# Side-chain preferences of a nanobody against Bacillus sigma-35

The target is the RNA polymerase sigma-35 factor from Bacillus, or possibly one domain of it: MAIDYVSPTLNQYKALIRKEANLYGDIRIAAVCGDYMKARDLKQEKKLMEVRIRIIEAAFVLKNKNKKEKTTA

The starting binder is a nanobody (VHH) of 124 residues: QVQLVETGGGLVQPGGSLRLSCTASGFTFSVYFMNWVRQAPGKGLEWLSLIFLFGRVTSYADSVKGRFTISRDNAKNTLYLQMNSLQPDDTAVYFCARGDDPDRLKDIDVFDHWGQGTQVTVSS

Folding the sequences together gives this model.
């Protein structure tokens, strides 16, 4: 998936979250099946997804830094 | 059948603490930004705090920074607000609300579902 980390979207954020959750399950299955090389490769991929998620979160924080909180009557 | 239900409100003395809970049902809780908002008697809605989908990133209004802590447990579909050092000015109805617009995170006008609220009263 190609992601614009300068201007990420909610759908890209949700997609990475879903992919990381799926990797967690796949890692558990590989480990139970004794496929330890696959489990190791999947763990590395999961770590990359975690980094990408943190970058997107930082972009959302920065985008909203100067926006006013709203109060209504 | 989206539903948000706040619990944990009540009467507390100044300097006291309360922990609010918001239980979510009818939607995938883990893919929404979640917010706490309050309404003091005779006043408008005041945004208080925001938590991102993973619970790692949070933001607070200046009025509650250092005293309130937002958290979430996605496995239990529950949002929390730990309120410490409560003062009479914190007396309000407290609402949880969900958001899904990363461009308008603190904009209460775009929150699409709200709980019915829980009353917090800080009085001696």
């Amino acid at each position: 998936m190609a992601i614009d980390y300068v201007s990420p979207t909610l759908n890209q954020y949700k997609a990475l979250i879903r992919k990381e959750a799926n990797l967690y399950g796949d890692i558990r299955i590989a480990a139970v099946c004794g496929d330890y090389m696959k489990a190791r490769d999947l763990k590395q991929e999961k770590k990359l997804m975690e980094v990408r998620i943190r970058i997107i979160e930082a972009a959302f924080v920065l985008k909203n830094k100067n926006k006013k909180e709203k109060t209504t009557a | 059948q989206v539903q948000l239900v706040e619990t944990g409100g009540g009467l507390v003395q100044p300097g006291g603490s309360l922990r609010l809970s918001c239980t979510a049902s009818g939607f995938t809780f883990s893919v929404y930004f979640m917010n706490w908002v309050r309404q003091a008697p005779g006043k408008g809605l005041e945004w208080l705090s925001l938590i991102f989908l993973f619970g790692r990133v949070t933001s607070y209004a200046d009025s509650v920074k250092g005293r309130f802590t937002i958290s979430r447990d996605n496995a239990k579909n529950t949002l929390y607000l730990q309120m410490n050092s409560l003062q009479p000015d914190d007396t309000a109805v407290y609402f949880c609300a969900r958001g899904d617009d990363p461009d308008r995170l603190k904009d209460i006008d775009v929150f699409d579902h709200w709980g019915q609220g829980t009353q917090v009263t800080v009085s001696s």

The site is largely helical. One stretch of the target presents Leu10, Tyr13, Lys14 and Ile17, and another presents Ile53, Glu57, Phe60, Val61, Lys63 and Asn64. The binder's CDR1 and CDR2 loops cover the hydrophobic surface around target Tyr13, while CDR3 runs from target Phe60 toward the C-terminal residues Glu69, Lys70 and Thr71.

All structures and effects on binding described here are inferred by computation, and none has been observed experimentally. Numbering is sequential along each chain and follows no antibody scheme. Each trial changes binder residues in the working design, the best variant so far, and is compared with it.

## CDR2 and CDR3 along the target helices

Trial 1 makes the change Phe52Leu in CDR2, where the phenyl ring lies against target Tyr13, Glu57, Phe60 and Val61. Predicted affinity falls, and Phe52 stays. The variant cannot be placed reliably on the target, but a plausible inference is that leucine lacks the broad face needed to span both helical stretches.

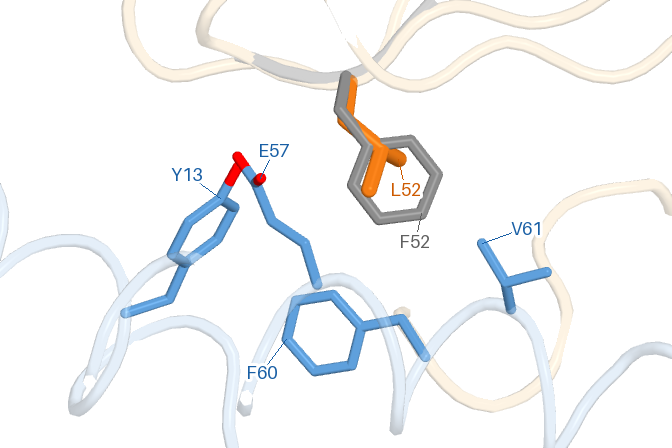
Phe52Leu is shown with the old side chain in gray, the new one in orange, and target Tyr13, Glu57, Phe60 and Val61 in blue. Only one of the repeated predictions is pictured each time, with dashes for its possible hydrogen bonds; the text follows the consensus of the predictions, so the two can differ.

Trial 2 introduces Leu105Gln in CDR3. The leucine rests on target Asn64 and also forms a backbone hydrogen bond to it. The change is predicted to be beneficial and enters the working design. Gln105 still packs against Asn64 and adds a hydrogen bond to the backbone of target Phe60, suggesting that an amide suits this partly polar spot. Contacts also shift elsewhere: binder Val31 reaches target Arg18, while binder Phe33 leaves target Leu10 and Phe60.

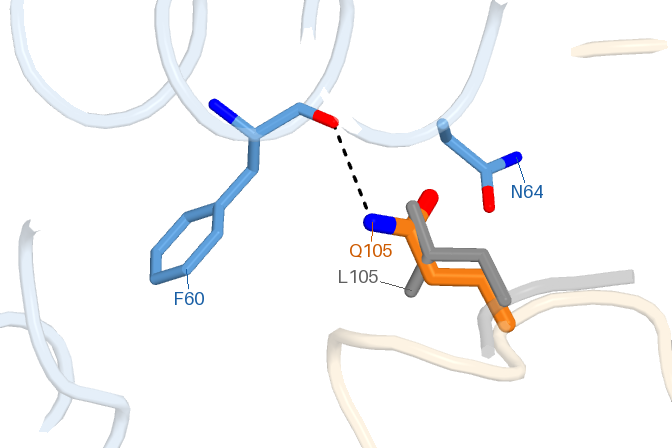
Leu105Gln is shown beside target Phe60 and Asn64.

Trial 3 tests Val57Thr, at a CDR2 residue that leans on target Glu57. The variant scores far below the working design and is set aside. No dependable binding geometry emerges. Threonine is close to valine in shape, so the cost may come from placing a hydroxyl in these particular surroundings.

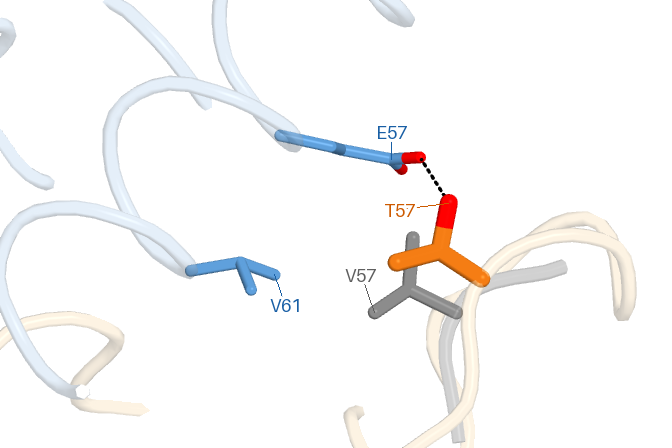
Val57Thr appears with target Glu57 and Val61.

Trial 4 combines two CDR2 changes, Leu53Tyr/Val57Leu. Binder Leu53 touches target Tyr13, Lys14 and Ile17, and Val57 touches target Glu57. Predicted affinity falls sharply, and neither change is kept. The modelled complex is too uncertain to supply contacts. Both replacements are larger and may crowd the interface, although their effects cannot be separated.

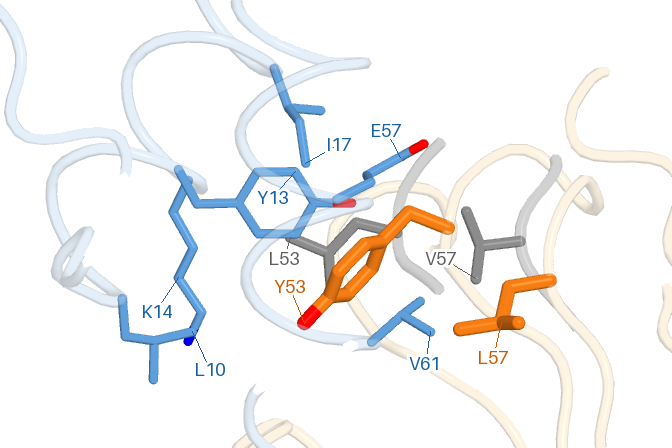
Leu53Tyr/Val57Leu is drawn among target Leu10, Tyr13, Lys14, Ile17, Glu57 and Val61.

## CDR1 and the N-terminal helix

In trial 5, Phe33Gly removes a CDR1 ring that contacts target Tyr13. The change is predicted to be strongly deleterious, so Phe33 remains. The variant has no convincing placement on the target. Glycine probably leaves a gap beside the tyrosine and may also make the loop more flexible.

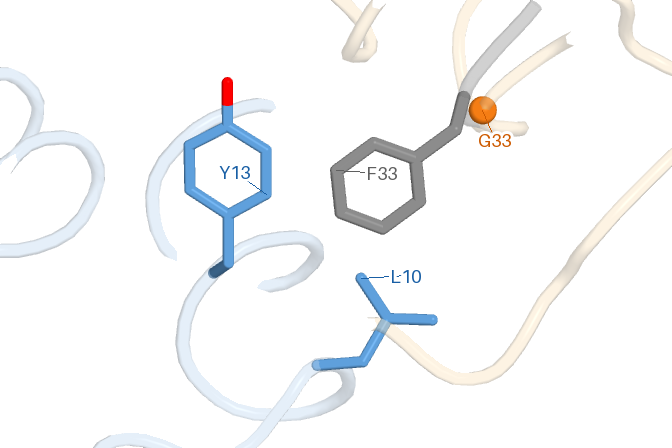
Phe33Gly is shown next to target Leu10 and Tyr13.

Trial 6 makes Val31Leu, at a CDR1 position lying against target Lys14 and Arg18. Predicted affinity rises, and the change is carried forward. Leu31 keeps both contacts and also reaches target Ile17. The extra hydrophobic packing plausibly outweighs the accompanying losses, which include the Gln105 hydrogen bond and the contact of binder Phe33 with target Tyr13.

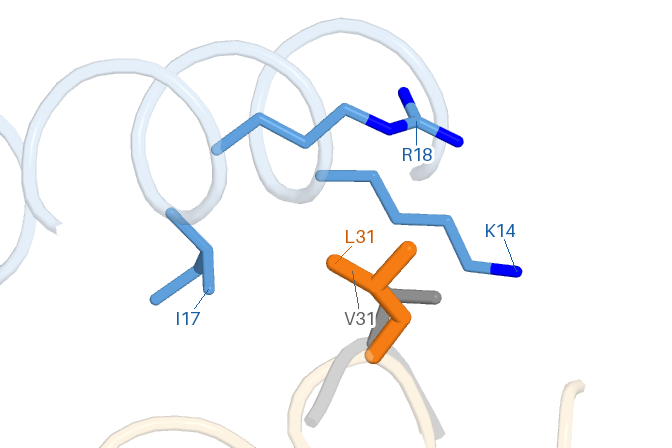
Val31Leu is shown with target Lys14, Ile17 and Arg18.

## CDR3, the target's C-terminal end and the neighbouring loops

Trial 7 tests Gln105Leu/Lys106Gly in CDR3. Gln105 rests on target Asn64, while Lys106 touches target Glu69 and shares a main-chain hydrogen bond with target Lys70. The pair is predicted to be neutral, and the working design stands. Leu105 retains the Asn64 contact, whereas Gly106 makes no lasting contact. The interactions of Lys106 therefore seem dispensable, unless the two changes offset each other.

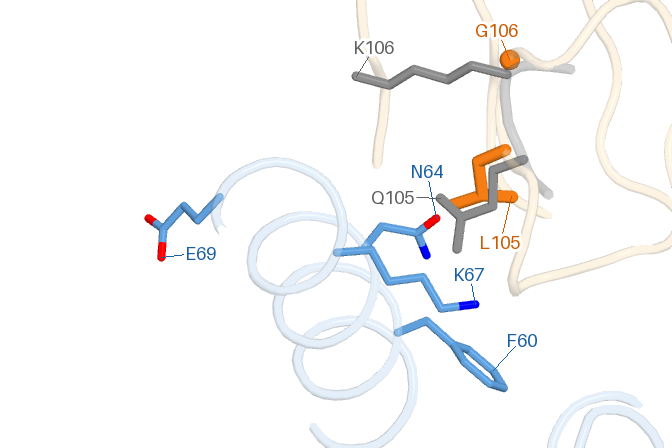
Gln105Leu/Lys106Gly appears beside target Phe60, Asn64, Lys67 and Glu69.

Trial 8 makes Leu53Val/Lys106Leu, altering the CDR2 residue on target Tyr13 and Ile17 together with the CDR3 residue at target Glu69 and Lys70. The variant scores far below the working design and is dropped. It yields no trustworthy complex. Shortening residue 53 could weaken its packing, but this trial alone cannot assign the loss to either change.

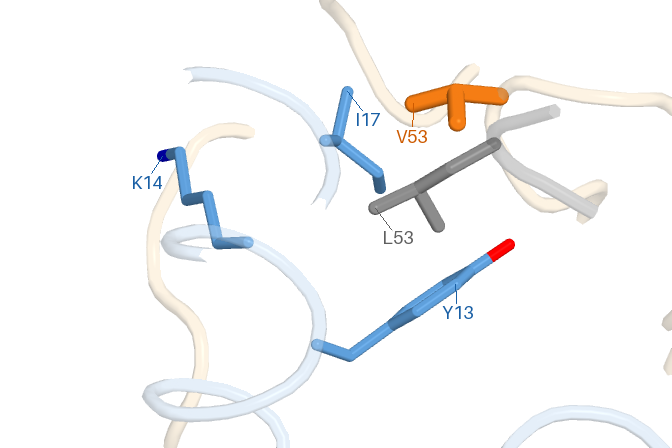
Leu53Val is drawn with target Tyr13, Lys14 and Ile17.

Trial 9 introduces Phe54Leu/Ile108Gln. In CDR2, Phe54 covers target Ile17, Glu20 and Ile53, and in CDR3, Ile108 meets target Thr71 and Thr72. Predicted affinity falls, and the pair is not retained. Leu54 keeps only the Ile17 contact, Gln108 has no stable partner on the target, and binder Phe52 loses target Val61. Reduced packing at either changed position could be responsible.

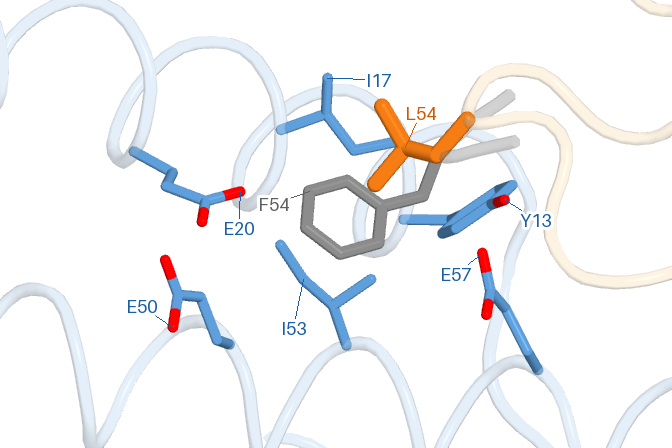
Phe54Leu is shown among target Tyr13, Ile17, Glu20, Glu50, Ile53 and Glu57.

Trial 10 tests Pro102Leu. This CDR3 proline sits against target Leu10 and Phe60, with a backbone hydrogen bond to target Asn64. The variant scores about level with the working design, which keeps its proline. Leu102 touches only Phe60, but binder Phe33 takes up the Leu10 contact and binder Gln105 hydrogen-bonds to Asn64, so other residues appear to compensate.

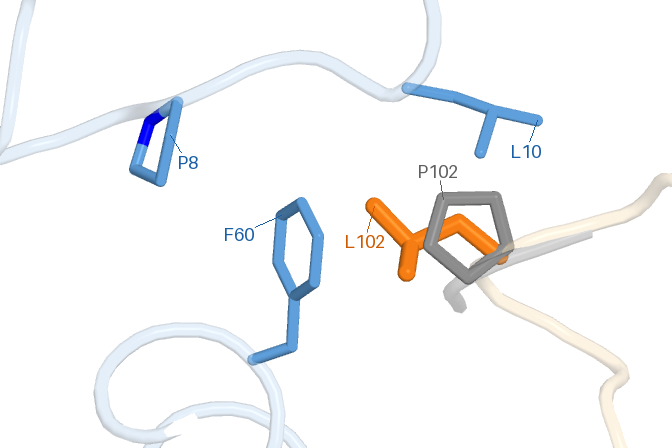
Pro102Leu appears with target Pro8, Leu10 and Phe60.

Trial 11 combines Tyr32Gln/Gln105Leu. Tyr32 in CDR1 only grazes target Lys14, and Gln105 lies on target Asn64. The combination is predicted to be deleterious and is discarded. Both new residues touch the target much as the old ones do, so their contacts do not explain the result.

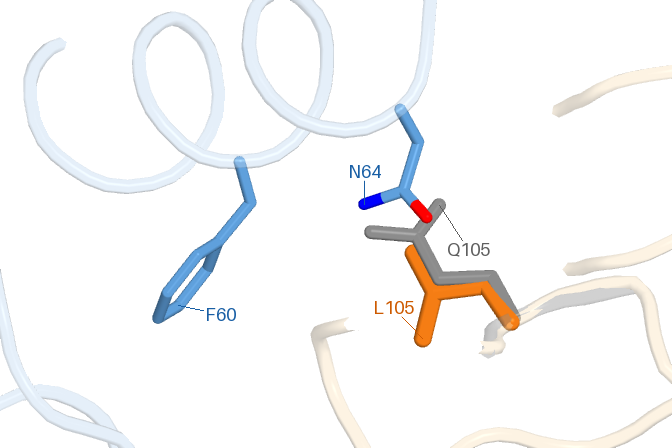
Gln105Leu is shown beside target Phe60 and Asn64.

In trial 12, Ile108Leu moves the branch point of the CDR3 side chain that meets target Thr71 and Thr72. Predicted affinity falls, and isoleucine stays. Leu108 holds no persistent contact, and binder Asp109 loses its salt bridge to target Lys70. The shape of isoleucine may help keep this part of the loop against the end of the target.

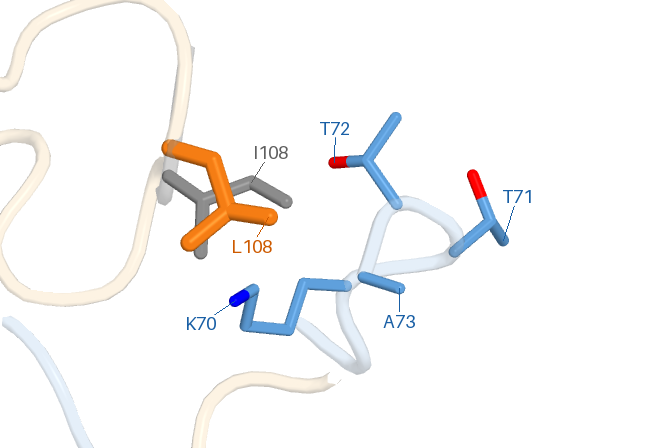
Ile108Leu is drawn with target Lys70, Thr71, Thr72 and Ala73.

## The surface around target Lys14 and Ile17

Trial 13 makes Leu53Val alone, at the CDR2 contact with target Tyr13 and Ile17. Predicted affinity falls steeply, and leucine is retained. Again the binder cannot be positioned with confidence. This change is thus sufficient for a loss like that of trial 8, probably because the shorter, β-branched valine fits the helix surface poorly.

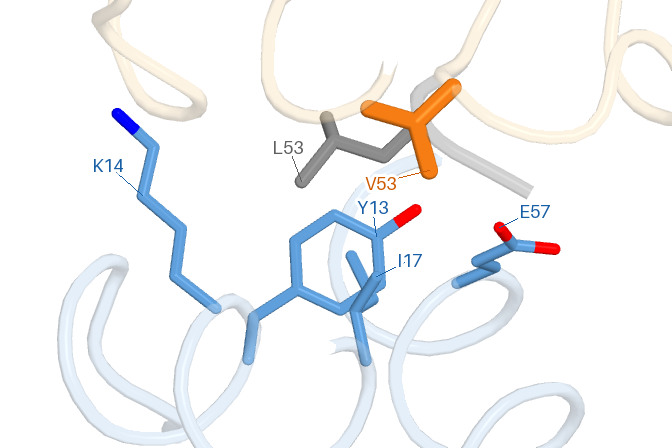
Leu53Val is shown among target Tyr13, Lys14, Ile17 and Glu57.

Trial 14 introduces Leu31Trp in CDR1, where leucine spans target Lys14, Ile17 and Arg18. The variant scores far below the working design and goes no further. Trp31 contacts only Lys14, and the salt bridge between that lysine and binder Asp100 disappears. The indole seems too bulky to lie along the helix as leucine does.

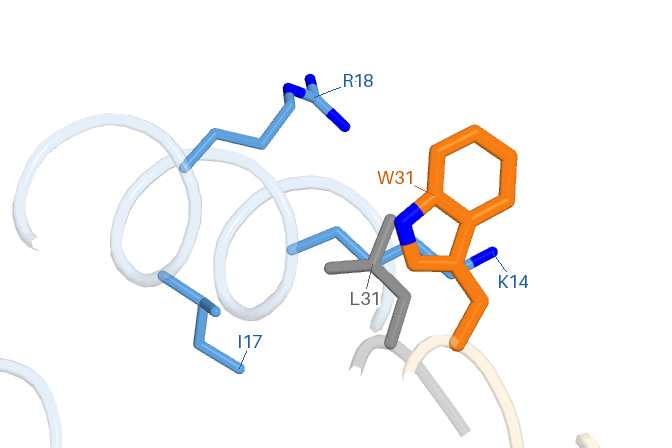
Leu31Trp appears beside target Lys14, Ile17 and Arg18.

Trial 15 tests Asp100Ala, at the CDR3 residue that forms the salt bridge with target Lys14. The change is predicted to be highly deleterious, and Asp100 stays. No reliable complex is available to inspect, but the likely cause is the loss of a well-placed carboxylate opposite the lysine.

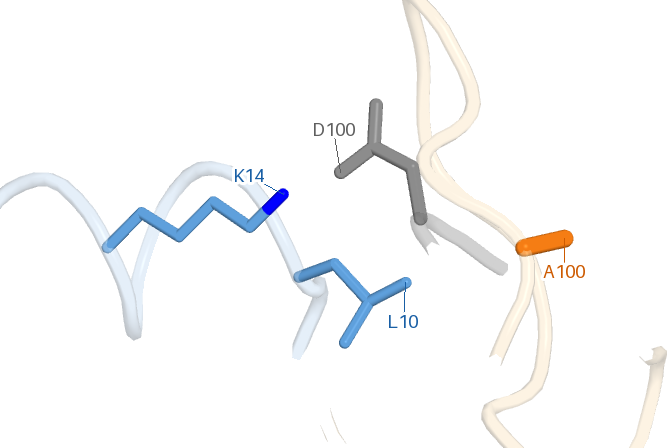
Asp100Ala is drawn with target Leu10 and Lys14.

## Target Tyr13 and the stretch from Glu57 to Lys67

Trial 16 makes Asp103Trp in CDR3. The aspartate forms a salt bridge with target Lys63 and a backbone hydrogen bond to target Lys67. Predicted affinity falls, leaving the working design as it is. Trp103 lies against target Phe60 and Lys63 but makes neither polar interaction. Added packing apparently does not repay the loss of charge pairing in this lysine-rich region.

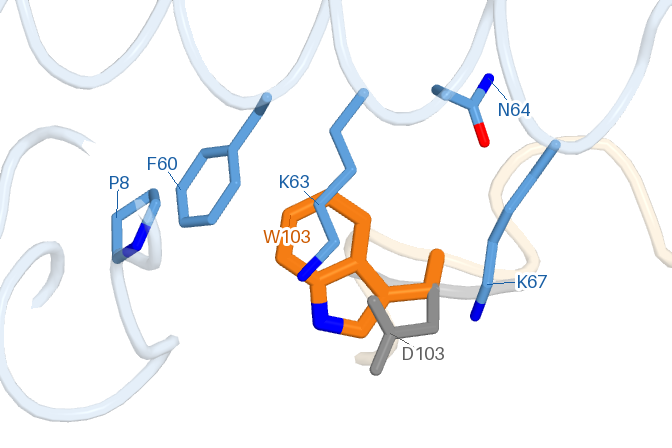
Asp103Trp is shown among target Pro8, Phe60, Lys63, Asn64 and Lys67.

In trial 17, Phe52His replaces the CDR2 ring that contacts target Tyr13, Glu57, Phe60 and Val61. The variant scores far below the working design, and phenylalanine is kept. His52 only brushes the first three of these residues and loses Val61. Together with trial 1, this suggests that the position needs a ring that is both large and nonpolar.

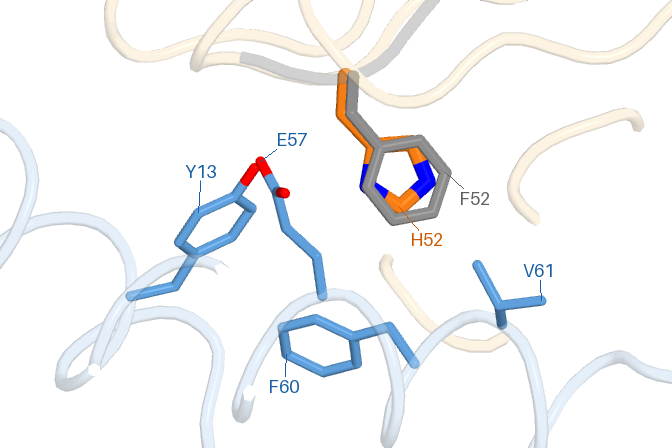
Phe52His appears with target Tyr13, Glu57, Phe60 and Val61.

Trial 18 combines Phe54Ser/Val57Thr in CDR2. Phe54 lies on target Ile17, Glu20 and Ile53, and Val57 on target Glu57. Predicted affinity rises, and both changes join the working design. Ser54 and Thr57 each hydrogen-bond to Glu57, and the threonine also preserves the packing there. Binder Leu31 and Leu53 gain backbone hydrogen bonds to target Lys14 and Tyr13, respectively, and binder Gln105 regains its bond to the backbone of target Phe60.

Since Val57Thr alone is predicted to be strongly deleterious in trial 3, its effect appears to depend on context. Removing the ring may let the loop settle with both hydroxyls facing the carboxylate. However, Phe54Ser is not tested alone, and residue 31 also differs between the two trials, so neither change can take the credit by itself.

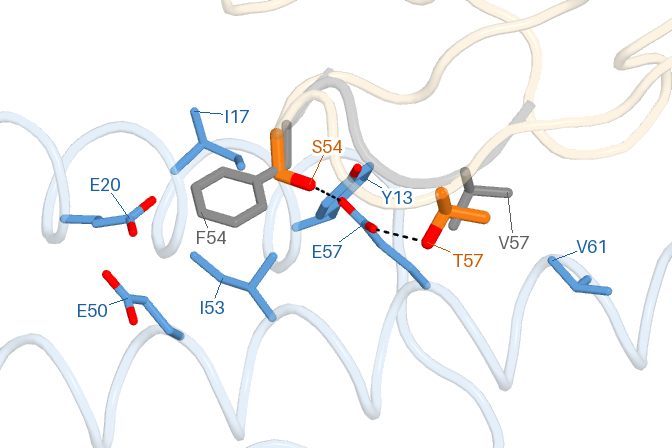
Phe54Ser/Val57Thr is drawn among target Tyr13, Ile17, Glu20, Glu50, Ile53, Glu57 and Val61.

Trial 19 tests Leu53Ile/Asp100Glu. Leu53 rests on target Tyr13 and Ile17, with a backbone hydrogen bond to the former, and Asp100 pairs with target Lys14. Predicted affinity falls sharply, and neither change is adopted. The new isoleucine keeps the leucine's contacts and adds Lys14, but Glu100 merely skims target Leu10 and Lys14 without a salt bridge. Binder Leu31 also loses target Ile17 and Arg18. The longer acid may misplace its charge, although the isoleucine could equally disturb the neighbouring packing.

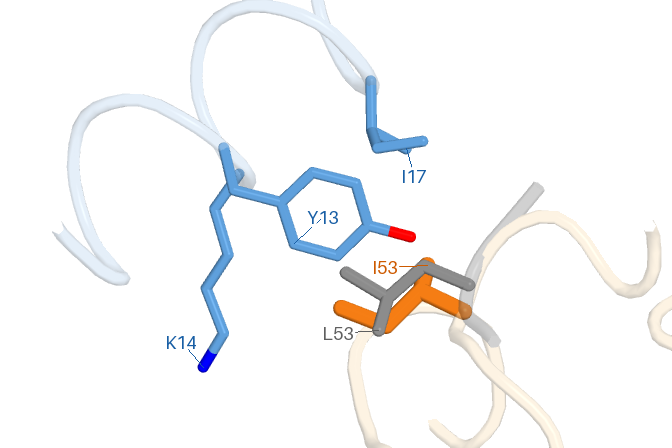
Leu53Ile is shown beside target Tyr13, Lys14 and Ile17.

## The interface as a whole

The best design is that of trial 18, which differs from the start by Val31Leu/Phe54Ser/Val57Thr/Leu105Gln: QVQLVETGGGLVQPGGSLRLSCTASGFTFSLYFMNWVRQAPGKGLEWLSLIFLSGRTTSYADSVKGRFTISRDNAKNTLYLQMNSLQPDDTAVYFCARGDDPDRQKDIDVFDHWGQGTQVTVSS

Its predicted affinity is far above that of the starting design, and its interface is modelled with moderate confidence.

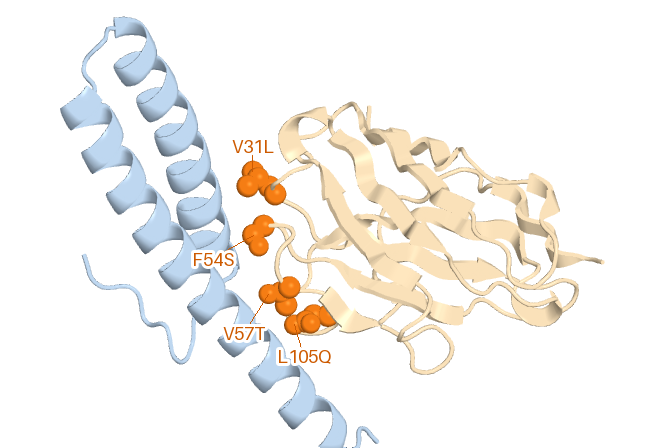
The whole final complex is shown with the target in pale blue, the binder in pale orange, and side chains that differ from the start as orange spheres.

The predictions favor a closely fitted hydrophobic centre. In the binder, this means phenylalanine at 52 between target Tyr13 and Phe60, phenylalanine at 33 beside Tyr13, and leucines at 31 and 53 around target Ile17. Isoleucine is preferred to leucine at 108, although it is not among the final design's main contacts.

Around that centre, they favor polar side chains matched to specific partners. Binder Asp100 and Asp103 pair with target Lys14 and Lys63, and Gln105 lies by target Asn64 and the Phe60 backbone. Ser54 and Thr57, taken together, offer hydroxyls to target Glu57.

The predictions disfavor replacing the phenyl rings at binder positions 33 and 52, shortening Leu53, placing tryptophan at 31 or 103, and removing the charge at 100. Even conservative changes call for caution, because this surface appears to select for side-chain length, branching and surroundings as well as chemical class.